Designing a minibinder against an archaeal FMN reductase-like protein

A tyrosine, with its broad aromatic ring and hydrogen-bonding hydroxyl, is the landmark of this site. It sits on a strand, near a helix bearing both hydrophobic and charged side chains. The target is an archaeal NADPH-dependent FMN reductase-like domain-containing protein, and the binder is a helical protein of 66 residues.

Target sequence: MSWTLVIGYSGTGKTLEIISKVLEALKNRETPFIYRSPSQVSPSEFIEAKSLILITPTYLDYMPGELKSMFDRLYYDIYRKVDGKPTSIIVTCGEKESGYECLKSILHIAKMLKLKVIDTKVILEDDTPSFQG

Starting binder: QEPITPEDVQEVIDLLEKGDDKGLFKKIKELIKKNQDFAEFILQNLNMPKEEQIKDLEKEKEELKQ

Every structure here is computed, and so is every verdict on whether a change strengthens, weakens or maintains binding; nothing is measured. Each step changes only the binder and is compared with the parent sequence, the best design up to that point.

Step 1. What happens if Asp21 goes to Asn, Phe25 to Thr and Leu43 to Arg? On the binder's second helix, Asp21 forms a salt bridge with target Lys27, and Phe25 rests against target Leu23 and Lys27. Leu43, on the third helix, meets target Leu16. Result: The set is predicted to be strongly deleterious and is dropped. No reliable bound arrangement emerges, perhaps because two hydrophobic contacts turn polar at once.

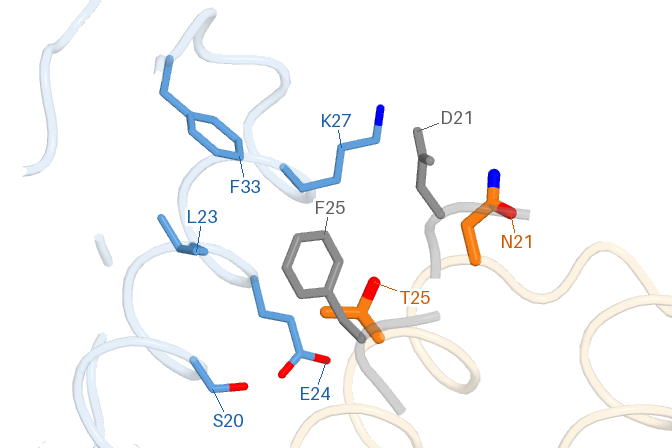
Phe25 to Thr and Asp21 to Asn near target Leu23, Glu24 and Lys27, with old side chains gray, new ones orange and target residues blue. These views use one predicted model apiece and draw its polar contacts as dashes; some don't hold up in repeat predictions, and the text doesn't count them.

Step 2. How does the binder fare with Phe25 to Trp, Ile32 to Pro and Glu40 to Gln? Phe25 covers target Leu23 and Lys27, while Ile32, on the second helix, and Glu40, on the third, both touch target Leu16. Result: A large predicted loss leaves the parent sequence in place. The variant's position on the target is uncertain. Proline lacks the backbone NH that a helix uses for hydrogen bonding, making it a natural suspect.

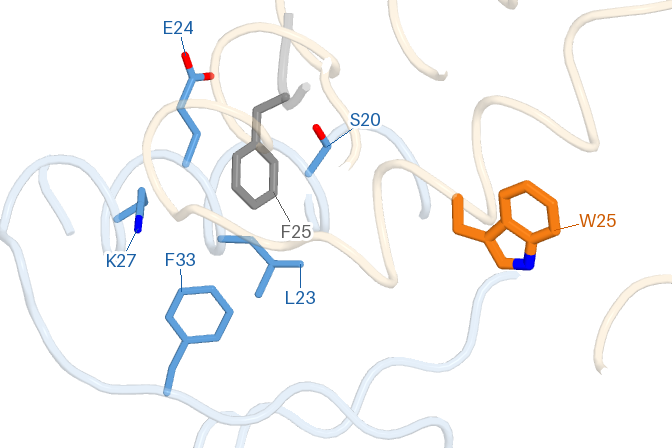
Phe25 to Trp beside target Leu23, Glu24 and Lys27.

Step 3. What follows from Gln36 to Leu, Leu43 to Ile and Leu46 to Met, all on the third helix? Gln36 hydrogen-bonds to the backbone of target Gly13 and touches Leu16. Leu43 also meets target Leu16, and Leu46 grazes target Leu23. Result: The variant is predicted to bind better and becomes the parent sequence. Leu36 keeps both neighbors without the hydrogen bond, Ile43 adds target Tyr35, and Met46 brushes target Leu23 and Phe33. Salt bridges from binder Asp21 to target Lys27 and binder Lys29 to target Glu24 disappear, so broader hydrophobic contact may outweigh them.

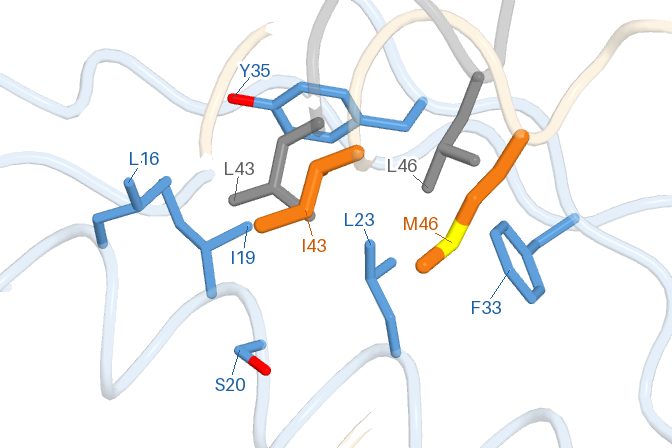
Leu43 to Ile and Leu46 to Met among target Leu16, Leu23, Phe33 and Tyr35.

Step 4. Do Ile32 to Lys, Ile43 to Leu and Ile54 to Leu help or hurt? Ile32 now lies against target Gly13, Leu16 and Glu17, and Ile43 against target Leu16 and Tyr35. Ile54, on the fourth helix, has no lasting contact with the target. Result: They are expected to hurt greatly and are discarded, with no dependable model of the complex. The starting binder already has Leu43, so suspicion falls more on the charge that Lys32 brings to a largely nonpolar contact.

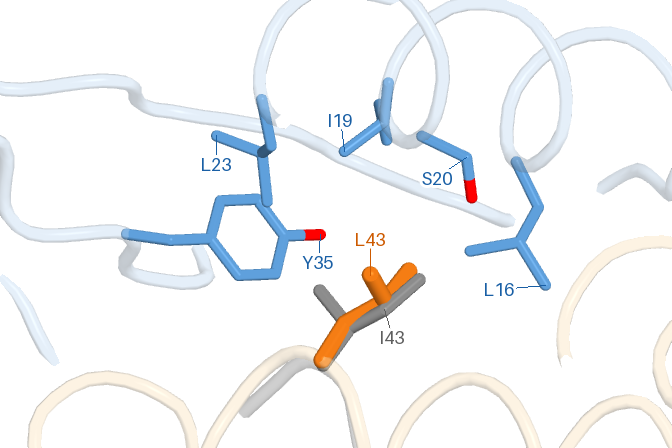
Ile43 to Leu near target Leu16, Ile19 and Tyr35.

Step 5. What about Leu36 to Ile, Glu40 to Asp and Asn47 to Ser? Leu36 touches target Gly13 and Leu16, and Glu40 hydrogen-bonds to target Ser10 while leaning on Leu16. Asn47, in a loop, contacts target Ile34 and hydrogen-bonds to the backbone of Tyr35. Result: This variant is predicted to bind far worse, and the parent sequence stays. Its placement is unresolved, but the shorter Asp40 and Ser47 may fall short of their partners.

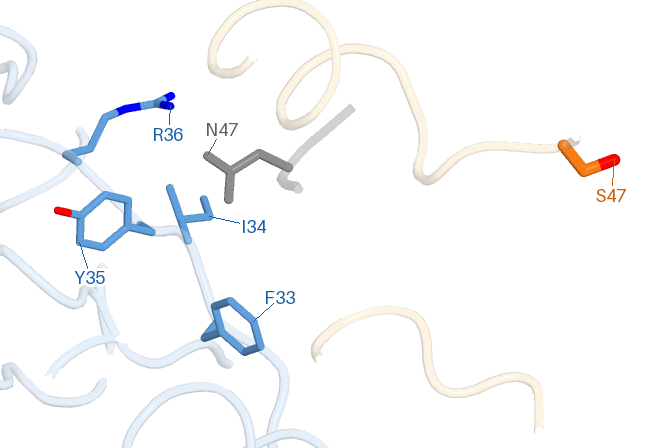
Asn47 to Ser beside target Phe33, Ile34, Tyr35 and Arg36.

Step 6. Where do Ala39 to Ser, Glu40 to Leu and Met46 to Val lead? On the third helix, Ala39 skims target Leu16, Glu40 reaches target Ser10 and Leu16, and Met46 lightly touches target Leu23 and Phe33. Result: The predicted loss is large, and none is kept. No convincing complex appears. Leucine cannot make glutamate's hydrogen bond, and serine and valine favor helices less than the residues they replace; either could contribute.

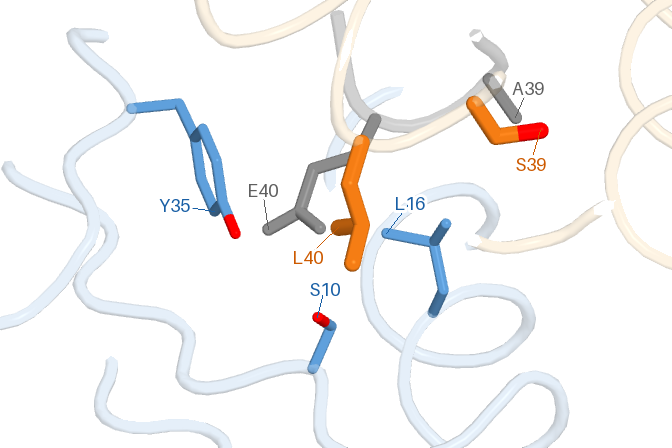
Glu40 to Leu and Ala39 to Ser near target Ser10, Leu16 and Tyr35.

Step 7. How do Phe25 to Met, Ala39 to His and Glu40 to Leu compare? Phe25 spans target Leu23, Glu24 and Lys27. Ala39 just reaches target Leu16, which Glu40 touches while bonding to target Ser10. Result: The combination is predicted to be highly deleterious and is set aside. The binding geometry is unclear, though methionine lacks the flat face of phenylalanine and histidine may crowd the space left by alanine.

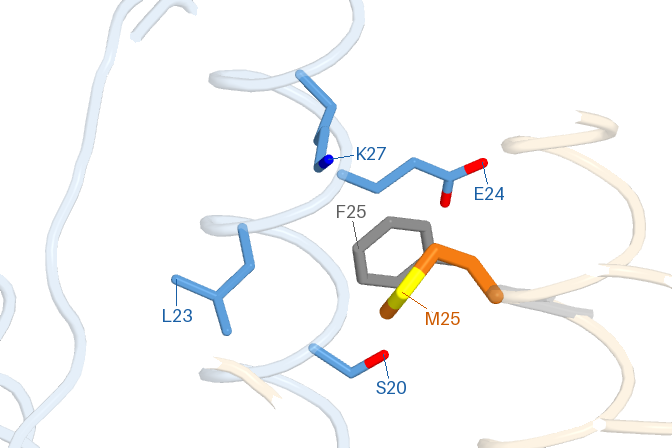
Phe25 to Met beside target Ser20, Leu23, Glu24 and Lys27.

Step 8. What comes of Lys22 to Arg, Phe25 to Val and Ile28 to Met, all on the second helix? Lys22 and Ile28 make glancing contact with target Glu24 and Ser20, respectively, and Phe25 covers target Leu23, Glu24 and Lys27. Result: The variant is predicted to bind much worse and is not retained. It has no trustworthy docked position. Valine probably covers less of the target helix than the ring does, although its effect is not isolated.

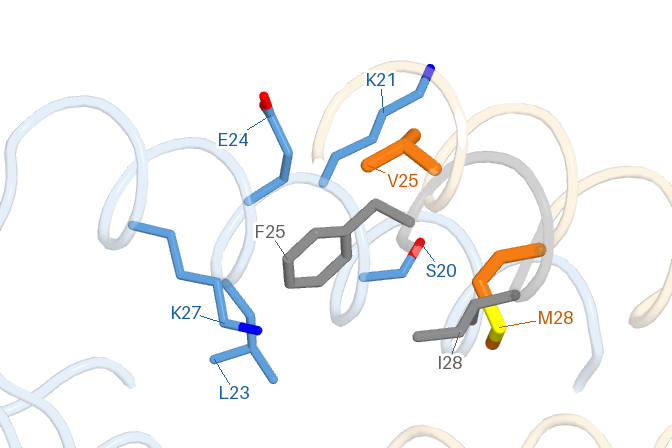
Phe25 to Val and Ile28 to Met facing target Ser20, Leu23, Glu24 and Lys27.

Step 9. What is the effect of Leu36 to Gln, Ile43 to Met and Gln44 to Met? Leu36 sits by target Gly13 and Leu16, Ile43 touches target Leu16 and Tyr35, and its neighbor Gln44 also meets Tyr35. Result: The set is predicted to be beneficial and is carried forward. Gln36 touches only target Leu16, but Met43 reaches target Leu16, Ile19, Ser20, Leu23 and Tyr35, and Met44 lies along target Tyr35, Ser37 and Gln40. Binder Glu40 gains contact and a hydrogen bond with Tyr35, while binder Asn47 loses its bond to that residue's backbone. Long, flexible methionines plausibly fill the space between the target's helix and strand more fully.

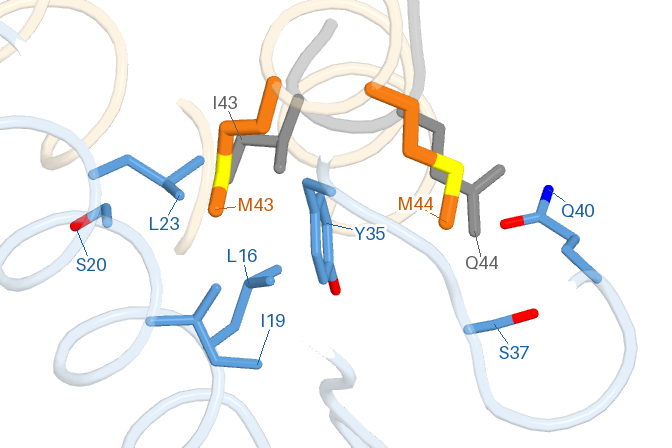
Ile43 to Met and Gln44 to Met among target Leu16, Ile19, Leu23, Tyr35 and Ser37.

Step 10. How do Gln36 to Ser, Met46 to Leu and Met48 to Arg affect the binder? Gln36 touches target Leu16, Met46 rests on target Phe33, and Met48, in the loop, has no consistent partner on the target. Result: They are expected to help, and this variant becomes the parent sequence. Ser36 only grazes target Leu16, Leu46 keeps target Phe33, and Arg48 still finds no partner. The contacts do not explain the predicted gain.

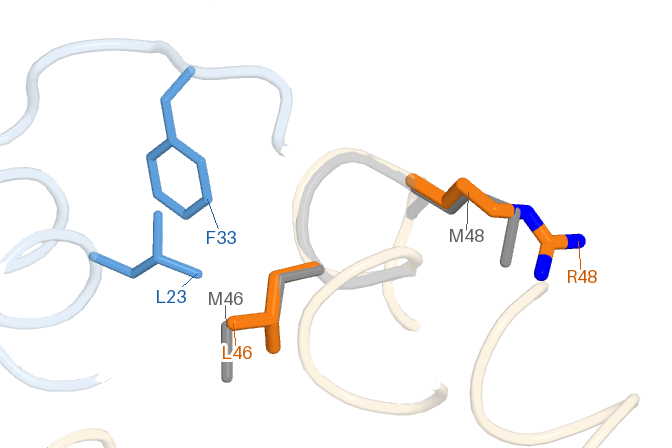
Met46 to Leu and Met48 to Arg, shown with target Leu23 and Phe33.

Step 11. What if Phe25 goes to His, Met43 to Tyr and Leu46 to Tyr? Phe25 lies over target Leu23, Glu24 and Lys27, Met43 nestles between the target's Leu16 helix and Tyr35, and Leu46 meets target Phe33. Result: The changes are expected to hurt badly and are dropped. The complex cannot be modelled with confidence. A rigid ring may not fit where methionine bends, and histidine is more polar than phenylalanine.

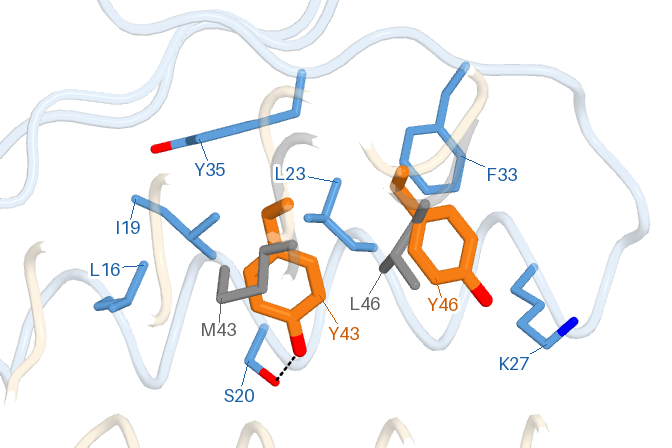
Met43 to Tyr and Leu46 to Tyr near target Leu16, Leu23, Phe33 and Tyr35.

Step 12. What do Asp21 to Phe, Phe25 to Val and Met44 to Tyr bring? Asp21 touches target Lys27, Phe25 covers target Leu23, Glu24 and Lys27, and Met44 contacts target Tyr35, Ser37 and Gln40. Result: They bring a large predicted loss, and the parent sequence stands. No clear binding mode is found. Val25 also appears in step 8, and rings added elsewhere do not seem to compensate for it.

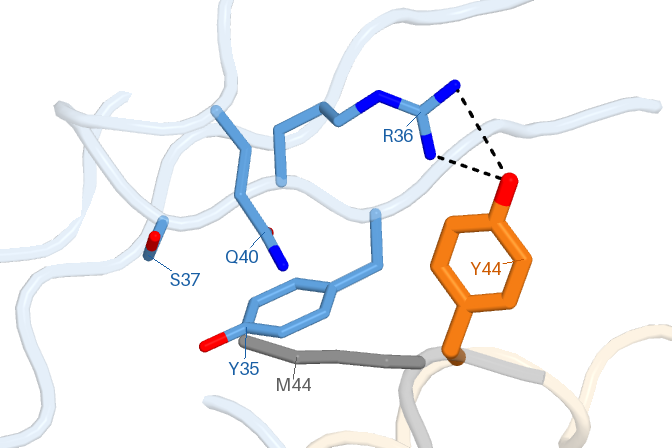
Met44 to Tyr beside target Tyr35, Arg36, Ser37 and Gln40.

Step 13. How does the design respond to Lys22 to Ala, Ile32 to Val and Met43 to Lys? Lys22 brushes target Glu24, Ile32 meets target Gly13, Leu16 and Glu17, and Met43 touches target Leu16, Ile19, Ser20, Leu23 and Tyr35. Result: It is predicted to bind far worse, so the changes are discarded. Where it would sit is uncertain. Lysine resembles methionine in length, but burying its charge among hydrophobic residues is probably costly.

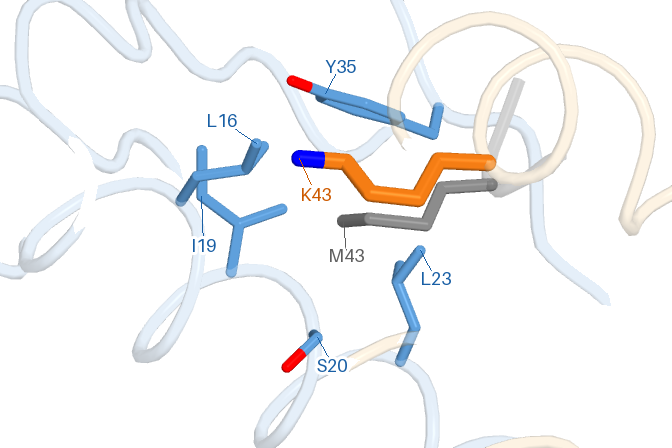
Met43 to Lys among target Leu16, Ile19, Leu23 and Tyr35.

Step 14. What happens with Phe25 to Pro, Met44 to Gln and Leu46 to Arg? Phe25 spans target Leu23, Glu24 and Lys27, Met44 runs along target Tyr35, Ser37 and Gln40, and Leu46 contacts target Phe33. Result: The set is predicted to be strongly deleterious and is not kept. Pro25 retains only target Glu24, and Gln44 only target Tyr35. Arg46 forms a salt bridge with target Glu24 and uses its backbone to hydrogen-bond to target Lys27, whose like charge lies close by. Binder Asn47 gains contact and a hydrogen bond with target Phe33, at its backbone, while binder Asp21 leaves Lys27. The new polar bonds apparently cannot make up for lost hydrophobic contact and possible proline strain.

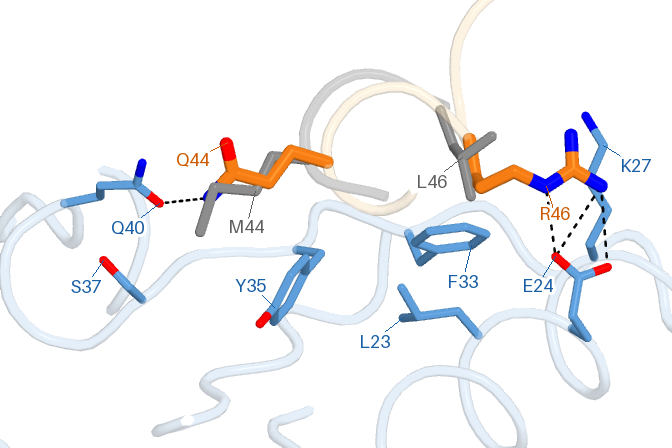
Leu46 to Arg and Met44 to Gln near target Glu24, Lys27, Phe33 and Tyr35.

Step 15. Is the binder better or worse with Phe25 to Lys, Ile32 to Lys and Glu40 to Leu? Phe25 and Ile32 lie along the target helix, near Leu23 and Leu16 respectively. Glu40 hydrogen-bonds to target Ser10 and Tyr35 and leans on Leu16 and Tyr35. Result: It is predicted to bind much worse, leaving the parent sequence unchanged. No credible arrangement emerges. Although target Glu17 and Glu24 could attract lysines, the nonpolar contacts and hydrogen bonds given up may matter more.

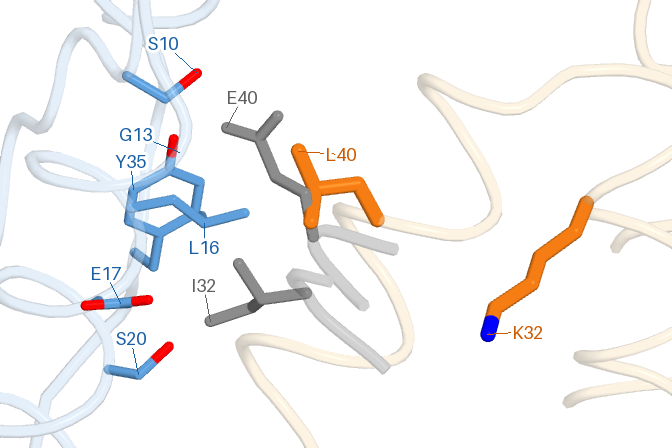
Glu40 to Leu and Ile32 to Lys near target Ser10, Leu16, Glu17 and Tyr35.

Step 16. What do Lys22 to Tyr, Glu40 to Trp and Met43 to Tyr do together? Lys22 skims target Glu24, Glu40 bonds to target Ser10 and Tyr35, and Met43 lies between the target helix and Tyr35. Result: A large loss is predicted, and all three are dropped. The binder cannot be placed reliably. Bulky rings on neighboring helical turns may overfill the space beside target Leu16 and Tyr35.

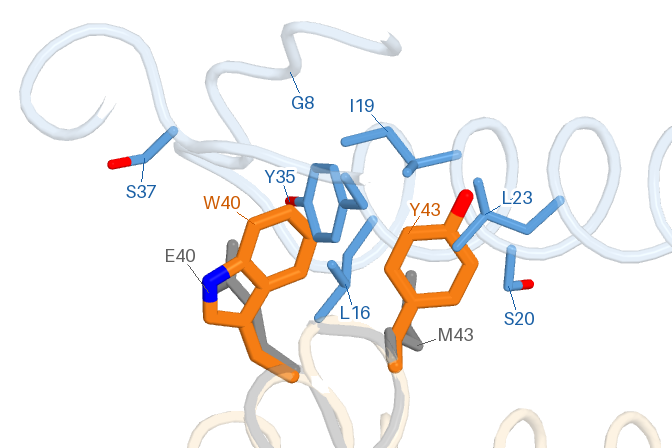
Met43 to Tyr and Glu40 to Trp among target Leu16, Ile19, Tyr35 and Ser37.

Step 17. What is the outcome of Met43 to Leu, Met44 to Asn and Asn47 to Asp? Met43 touches target Leu16, Ile19, Ser20, Leu23 and Tyr35, Met44 touches target Tyr35, Ser37 and Gln40, and Asn47 touches target Ile34. Result: These changes are expected to hurt greatly and are not adopted. Leu43 misses target Ile19, Asn44 keeps only target Tyr35, and Asp47 merely grazes target Phe33, Ile34 and Arg36. Binder Glu40 also stops leaning on Tyr35. The shorter side chains at 43 and 44 seem to leave the interface less well filled.

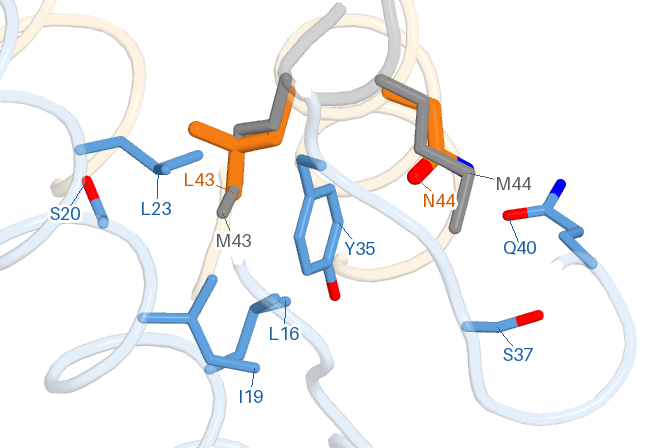
Met43 to Leu and Met44 to Asn near target Ile19, Tyr35, Ser37 and Gln40.

The best design overall comes from step 10. It is predicted to bind far better than the starting binder, with a confidently modelled interface, and differs from it by Gln36 to Ser, Leu43 to Met, Gln44 to Met and Met48 to Arg.

Final binder: QEPITPEDVQEVIDLLEKGDDKGLFKKIKELIKKNSDFAEFIMMNLNRPKEEQIKDLEKEKEELKQ

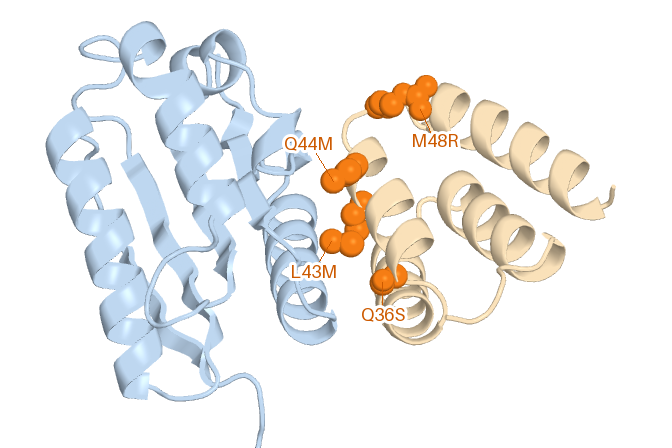
The whole final complex, with the target pale blue, the binder pale orange and side chains that differ from the start shown as orange spheres.

What does this target want from a binder? Because changes come in groups, each preference is an inference. The predictions favor long, flexible, nonpolar side chains at binder positions 43 and 44, with Met43 between the target's Leu16 helix and Tyr35, and Met44 along target Tyr35, Ser37 and Gln40. They also favor keeping the aromatic Phe25 over target Leu23, Glu24 and Lys27, the aliphatic Ile32 against target Leu16, and Glu40, long and polar enough to bond to target Ser10 and Tyr35. At the edges, binder Leu46 meets target Phe33, Asn47 meets Ile34 and Asp21 meets Lys27, while position 36 tolerates several side chains. The predictions argue against proline in the second helix, positive charge at 25, 32 or 43, bulky rings at 40, 43 or 44, and trading close hydrophobic contact for salt bridges.